Substitutions in a nanobody against a DUF1330 protein

The target is a DUF1330 domain-containing protein from Actinomycetes, or possibly one domain of it: MSQATIVVEGSFREGYEAHFAEYSGLVRAYLEKNQGTVVRRQLVKKTLYGSHNPDLIMVVDFPSEELAEGLFFAQEYLDIIPLRNRIFADFRMYLARYGEI

The starting binder is a 115-residue nanobody: QVQLVESGGGLVQAGGSLRLSCAASGFTFDSVMMYWYRQAPGKEREWVAAIIVYNGRTEYADSVKGRFTISRDNAKNTVYLQMNSLKPEDTAVYYCYVWALGDYWGQGTQVTVSA

Computed backbone of the complex, before any changes:
């Protein structure tokens, strides 16, 4: 039926390096446990247009919108958020759906 | 397949120097950030240094700033950690780490600094 995609943009906080491996490992484990497939995870080299300048872009596919949306409000994920806040000064997460434009 | 292979560890006297290497494969080398971490016996793993390969920006933990230098050689897909003015408290297993569609660690290389 409907696949779902989560799109993430993050801007690193000064000093994030100290916590990044721990945070990344927790998120990877959570996504793998819950049928998330990391399609793309890249550092932004240069902003070509616009005023928003993230450092990181990530795209994760899920088999359904219901699964994807619920995962980021579940207690197990909420417990990761304090560590996420040590990594990112700005964190944006979007639920995207299949559709033609 | 992503592989990270550390080398260059060993026994060195306090005040001495050592250069670690991390040979990388299985990903686009200049598109990543690469990190050195270390773990002393009975302690948690701690971050040491990082390099943004595409622009060369480096960052260091306060405990090693001024003594350690991280660098890269894009032709060899290799990251280095030059460690100068070594102290016994630098004794640890040193790990190379990369984030490349997943979290990847090397097997580690032992550094022992004797008084």
């Amino acid at each position: 039926m409907s696949q779902a995609t989560i799109v993430v943009e993050g801007s690193f906080r000064e000093g994030y390096e100290a916590h990044f491996a721990e945070y990344s490992g927790l998120v990877r484990a959570y996504l793998e446990k819950n049928q998330g497939t990391v399609v793309r995870r890249q550092l932004v080299k240069k902003t070509l247009y616009g005023s928003h300048n993230p450092d990181l872009i990530m795209v994760v596919d899920f088999p359904s919108e219901e699964l994807a949306e619920g995962l980021f409000f579940a207690q197990e994920y909420l417990d990761i958020i304090p560590l996420r806040n040590r990594i990112f000064a700005d964190f944006r997460m979007y639920l995207a759906r299949y559709g033609e434009i | 397949q992503v592989q990270l292979v550390e080398s260059g560890g060993g026994l060195v006297q306090a005040g001495g120097s050592l250069r670690l290497s991390c040979a990388a494969s299985g990903f686009t080398f200049d598109s990543v950030m690469m990190y050195w971490y270390r773990q002393a016996p009975g302690k948690e793993r701690e971050w040491v240094a990082a390099i943004i390969v595409y622009n060369g920006r480096t960052e260091y933990a306060d405990s090693v700033k001024g003594r350690f230098t991280i660098s890269r050689d894009n032709a060899k897909n290799t990251v280095y950690l030059q460690m100068n003015s070594l102290k016994p408290e630098d004794t640890a297993v040193y790990y190379c780490y990369v984030w490349a569609l997943g979290d990847y660690w090397g097997q580690g290389t032992q550094v022992t600094v004797s008084a």

Numbering runs sequentially along each chain, without an antibody scheme. The target site includes helical residues Y16, E17, A18, F20, A21, S24, G25 and R28, strand residues F12, V38 to R41 and L43, and loop residues V44 and K45. All structures and binding effects here are computed rather than measured, and may be mistaken.

Each round makes one substitution in the template, meaning the best binder so far. The first template is the starting nanobody, which the modelling cannot place on the target with confidence.

If L101->D were made, would binding to the target suffer? Yes, it is predicted to suffer. This CDR3 substitution trades a hydrophobic side chain for a short acid, which is costly to bury without a partner. Neither version has a trustworthy pose, so contacts cannot explain the result. L101 stays.

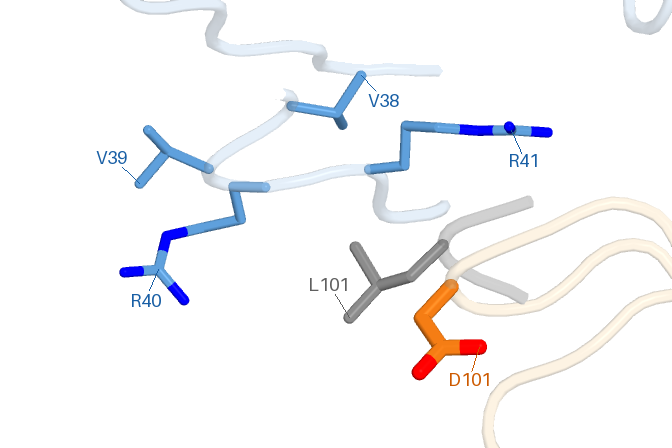
L101->D near target V38, V39, R40 and R41, with the old side chain in gray, the new one in orange and target residues in blue. The close-ups each come from a single predicted structure, whose polar contacts are dashed; only those that persist from model to model count as bonds in the text.

Does R57->L damage binding to the target? It does; modelled binding suffers. CDR2 gives up a long, positively charged side chain for a nonpolar one. With the binder's placement uncertain before and after, no particular lost interaction can be blamed, and the template keeps R57.

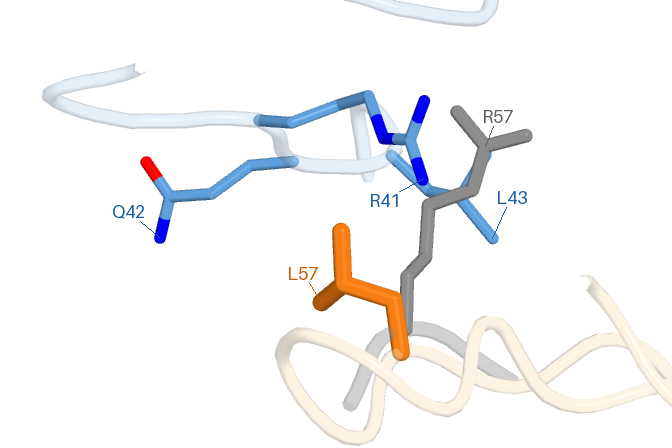
R57->L near target R41, Q42 and L43, with the old binder laid onto the new pose.

How would binding shift if the binder took on W99->Y? It would likely weaken, the prediction says. Tyrosine keeps an aromatic ring at this CDR3 position, with somewhat less bulk and an added hydroxyl. Neither ring yields a reliable pose to interpret, and the substitution is dropped.

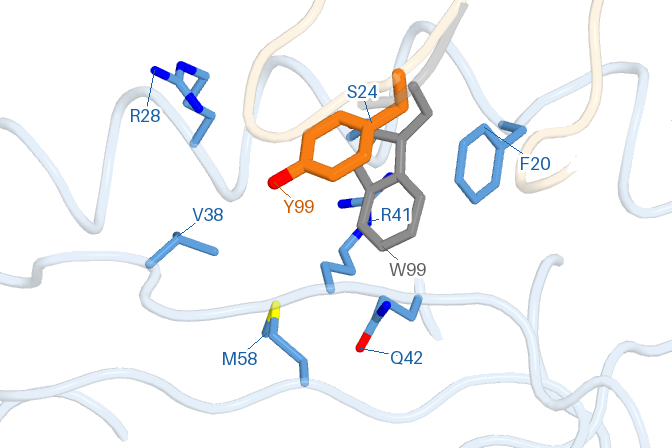
W99->Y with target F20, S24, R28 and R41 among the residues drawn.

Does D103->S strengthen binding? No, predicted binding gets weaker. Serine can still form hydrogen bonds from CDR3, but it is shorter than aspartate and uncharged. The charge may matter, although neither model is secure enough to identify a partner for it. D103 remains.

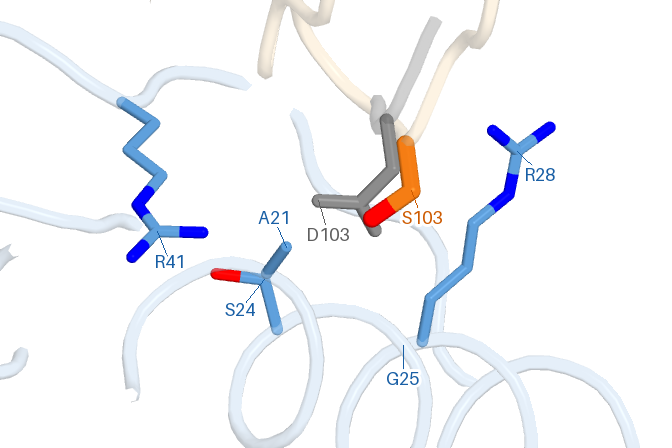
D103->S near target A21, S24, G25, R28 and R41.

If Y104->S were made, would binding suffer? Yes, it is expected to. The end of CDR3 keeps a hydroxyl but loses a broad aromatic ring. Both poses are too uncertain to tell whether that ring serves the interface or the loop's own shape. The template keeps Y104.

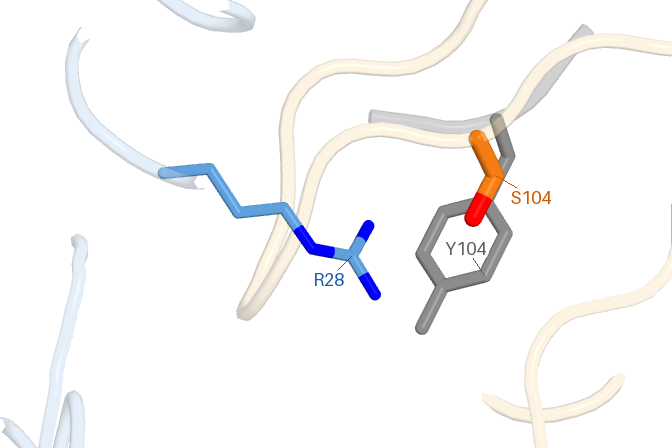
Y104->S near target R28.

Does Y54->L harm binding? It does, according to the prediction. Leucine preserves hydrophobic character in CDR2 while giving up tyrosine's flat face and hydroxyl. There are no dependable contacts to compare, and the substitution is not kept.

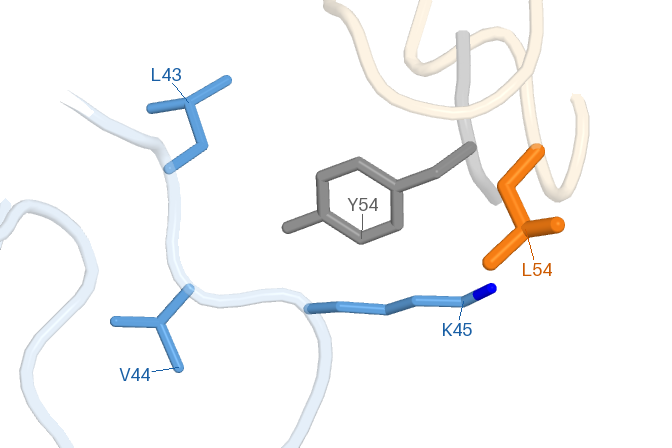
Y54->L near target L43, V44 and K45.

How would binding shift with Y54->M? Computed binding would likely weaken. Methionine is more flexible than leucine, yet this binder also lacks a convincing placement. The two results suggest that hydrophobicity alone does not replace this CDR2 tyrosine, so Y54 stays.

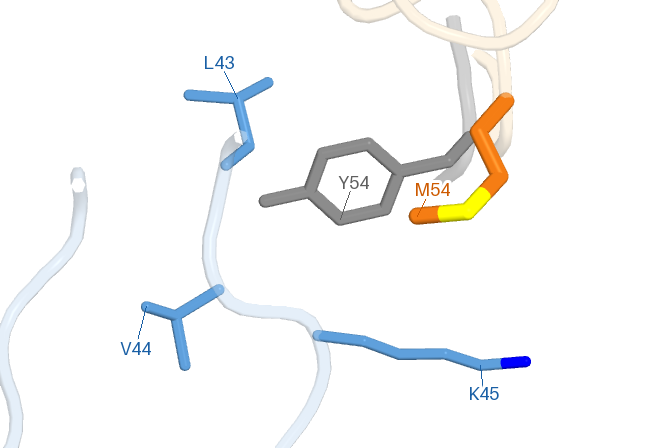
Y54->M near target L43, V44 and K45.

Does Y97->R strengthen binding? No, modelled binding gets weaker. An aromatic ring at the base of CDR3 becomes a flexible, positively charged chain. The docking is doubtful with either residue, leaving the cause open, and the template is unchanged.

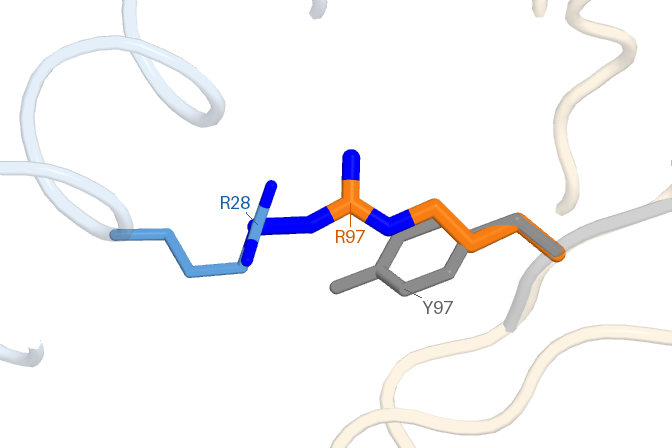
Y97->R near target R28, with the old binder laid onto the new pose.

If W99->L were made, would binding suffer? Yes, the prediction is that it would. Leucine removes the aromatic rings from this CDR3 position but remains a fairly bulky, branched residue. Like tyrosine, it leaves the pose unresolved and offers no contact-based explanation. The template keeps W99.

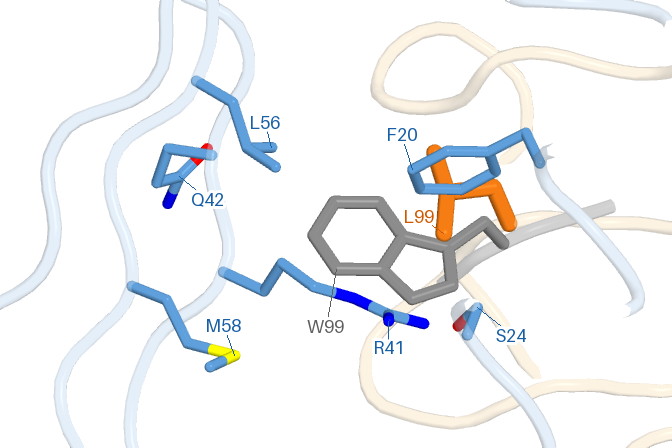
W99->L with target F20, S24, R41 and M58 among the residues drawn.

Does Y97->I damage binding? It does; predicted binding suffers. Isoleucine is uncharged, so the charge that arginine brought cannot account for both results at this CDR3 position. Loss of the tyrosine ring might, though no reliable pose confirms it. Y97 is retained.

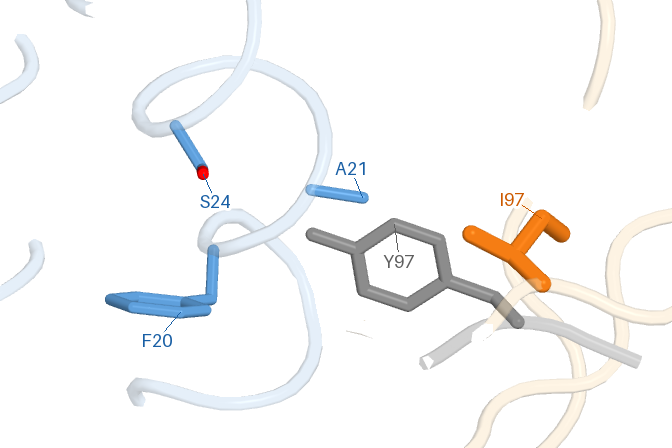
Y97->I near target F20, A21 and S24.

How would binding shift if the binder took on Y97->H? It is expected to weaken. Histidine offers an aromatic ring, but a smaller and more polar one. The placement remains uncertain, so one can only infer that tyrosine's particular size and shape suit the position better than all three alternatives. Y97 stays.

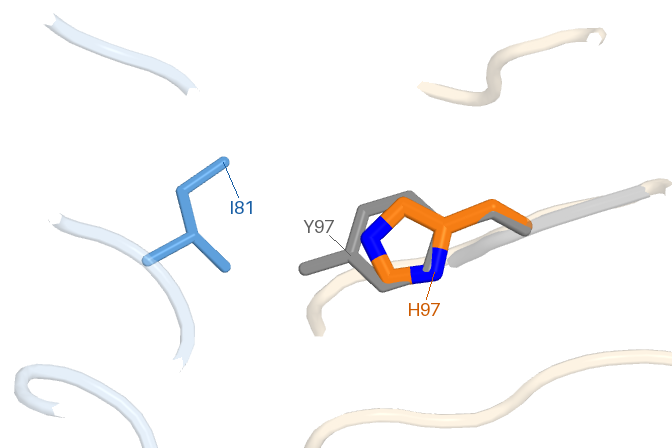
Y97->H near target I81, with the old binder laid onto the new pose.

Does D103->N strengthen binding? No, computed binding gets weaker. Asparagine nearly matches aspartate in shape while lacking its charge. That points toward a role for the acid in CDR3, tentatively, since neither binder docks convincingly. The substitution is discarded.

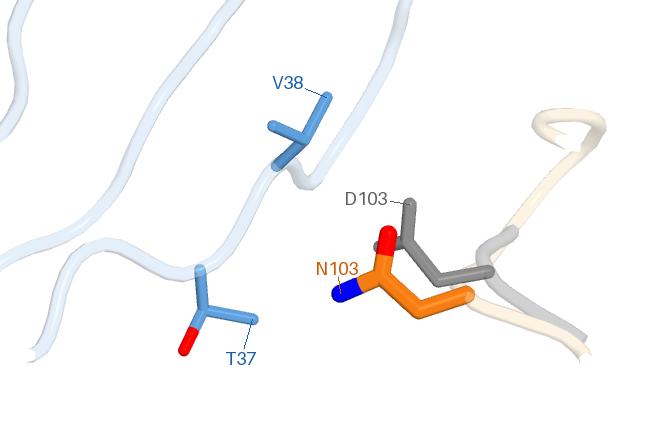
D103->N near target T37 and V38, with the old binder laid onto the new pose.

If D103->R were made, would binding suffer? Yes, modelled binding would suffer. This reverses the charge and greatly lengthens the side chain. The uncertain poses cannot separate those two effects, and the template keeps its aspartate.

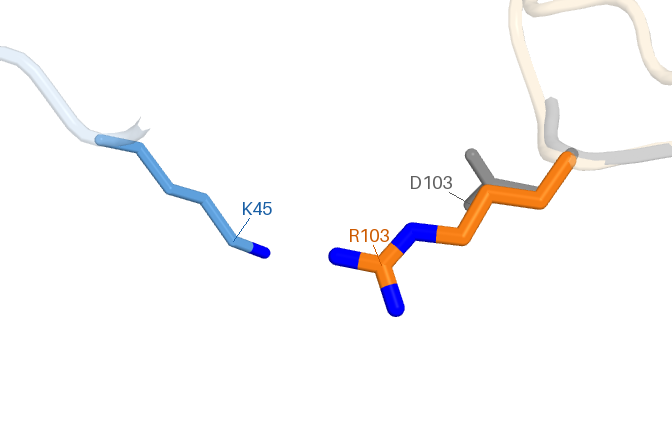
D103->R near target K45, with the old binder laid onto the new pose.

Does S31->K harm binding? It does, by the prediction. A small polar residue in CDR1 becomes a long, positively charged one. No credible contact is available for either, so the decline goes unexplained, and S31 remains.

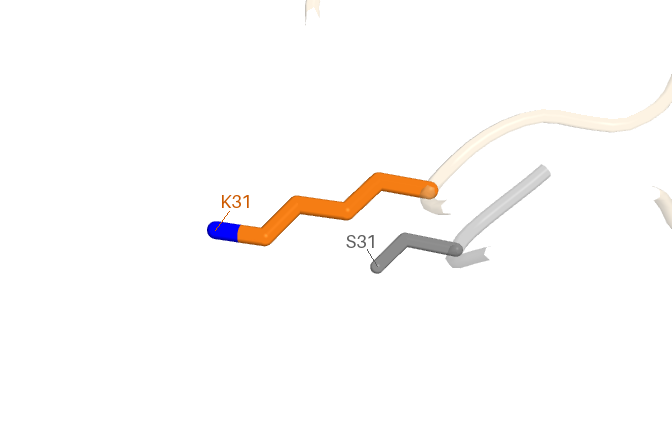
S31->K, with no target residue close enough to be drawn.

How would binding shift with D103->Q? It would likely weaken, as modelled. Glutamine offers hydrogen bonding with a longer reach, but the binder still has no settled pose. Like serine, asparagine and arginine, it removes the negative charge, which may be their common cost. D103 stays.

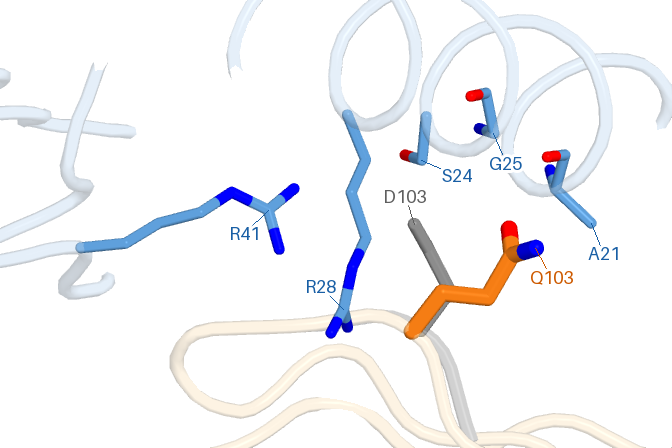
D103->Q near target A21, S24, G25, R28 and R41.

Does W99->A strengthen binding? Yes, predicted binding strengthens greatly. With tryptophan the binder has no dependable pose; with alanine it takes a definite place, and the methyl group of A99 rests against target F20.

A plausible reading is that CDR3 has very little room here when it meets the target. Tyrosine and leucine are both smaller than tryptophan and both fare worse, so a modest trim does not help. Only the cut to alanine seems to let the surfaces close together. The A99 binder becomes the template.

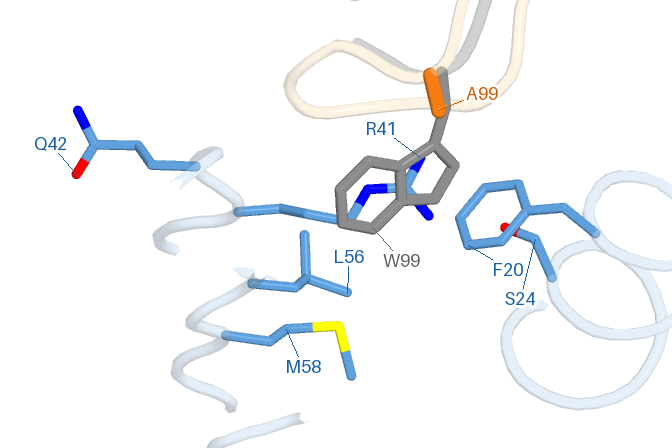
W99->A with target F20, S24, R41 and M58 among the residues drawn.

If Y35->F were made, would binding suffer? No, it is actually predicted to improve. In CDR1, Y35 lies against target E17. F35 keeps that contact and also reaches target F20, while nearby binder M33 gains contacts with target F12, F20 and L43.

The substitution removes only a hydroxyl, a polar group that is costly to bury without a hydrogen-bond partner. Its removal probably lets CDR1 settle more snugly into this hydrophobic patch, which would explain why a neighbouring residue benefits too. The template now carries both A99 and F35.

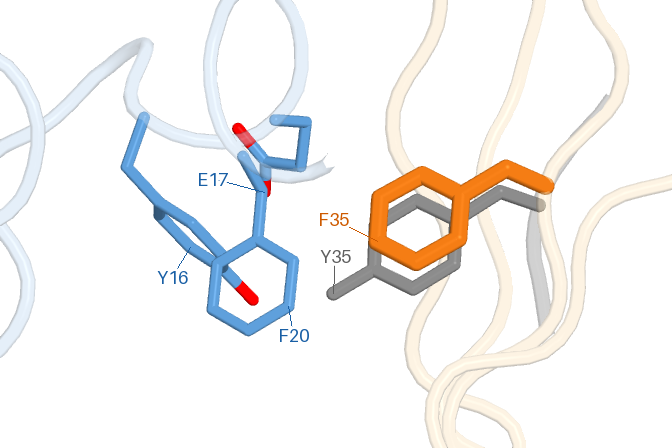
Y35->F near target Y16, E17 and F20.

Does D103->T damage binding? It does; predicted binding suffers badly. In the template's CDR3, D103 forms a hydrogen bond to target S24 and salt bridges with target R28 and R41. T103 merely touches S24, and the backbone hydrogen bond from binder G102 to target R41 disappears as well.

A neutral threonine cannot balance the arginines' charge, and the neighbouring loss suggests that the aspartate also helps hold the loop in place. This fits the earlier replacements at 103, all of which lack the negative charge, although they were made on a template with no secure pose. D103 is kept.

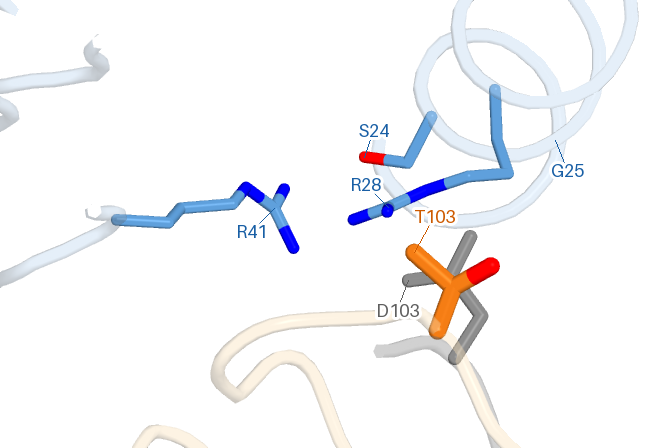
D103->T near target S24, G25, R28 and R41.

The best design overall carries Y35->F + W99->A. It is predicted to bind far better than the starting nanobody, and its modelled interface is moderately confident.

Its sequence is: QVQLVESGGGLVQAGGSLRLSCAASGFTFDSVMMFWYRQAPGKEREWVAAIIVYNGRTEYADSVKGRFTISRDNAKNTVYLQMNSLKPEDTAVYYCYVAALGDYWGQGTQVTVSA

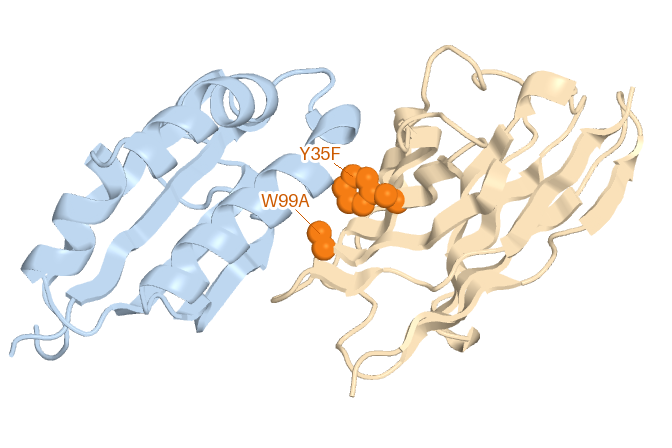
The final complex, with the target in pale blue, the binder in pale orange and the side chains that differ from the start as orange spheres.

For this target, the predictions favor a close, nonpolar fit around its F20. Binder position 99 does best with tiny alanine, and position 35 with phenylalanine rather than tyrosine. Binder M33 extends the patch across target F12, Y16, F20 and L43.

Beside that patch, they favor aspartate at binder position 103, paired with target R28 and R41 and hydrogen-bonded to S24. The CDR3 backbone adds hydrogen bonds from A100 and G102 to target R41 and from L101 to target R28, while L101 lies along target V38, V39 and R40. Tyrosines are preferred at binder 54, against target K45, and at binder 97, against target A21.

The framework contributes too, though these positions are untested. Binder Y37 hydrogen-bonds to the backbone of target E17, W47 meets target E17 and A18, and Y37 and W105 both touch target A21. In CDR2, A50 and E59 also contact target E17, with E59 bringing a like charge close, a possible liability that no round examines.

The predictions argue most clearly against bulk at binder 99, a ring hydroxyl at 35 and loss of the negative charge at 103. More tentatively, because the comparisons lack reliable poses, they also argue against an acid at 101, lysine at 31, leucine at 57, and the replacements tried for the tyrosines at 54, 97 and 104.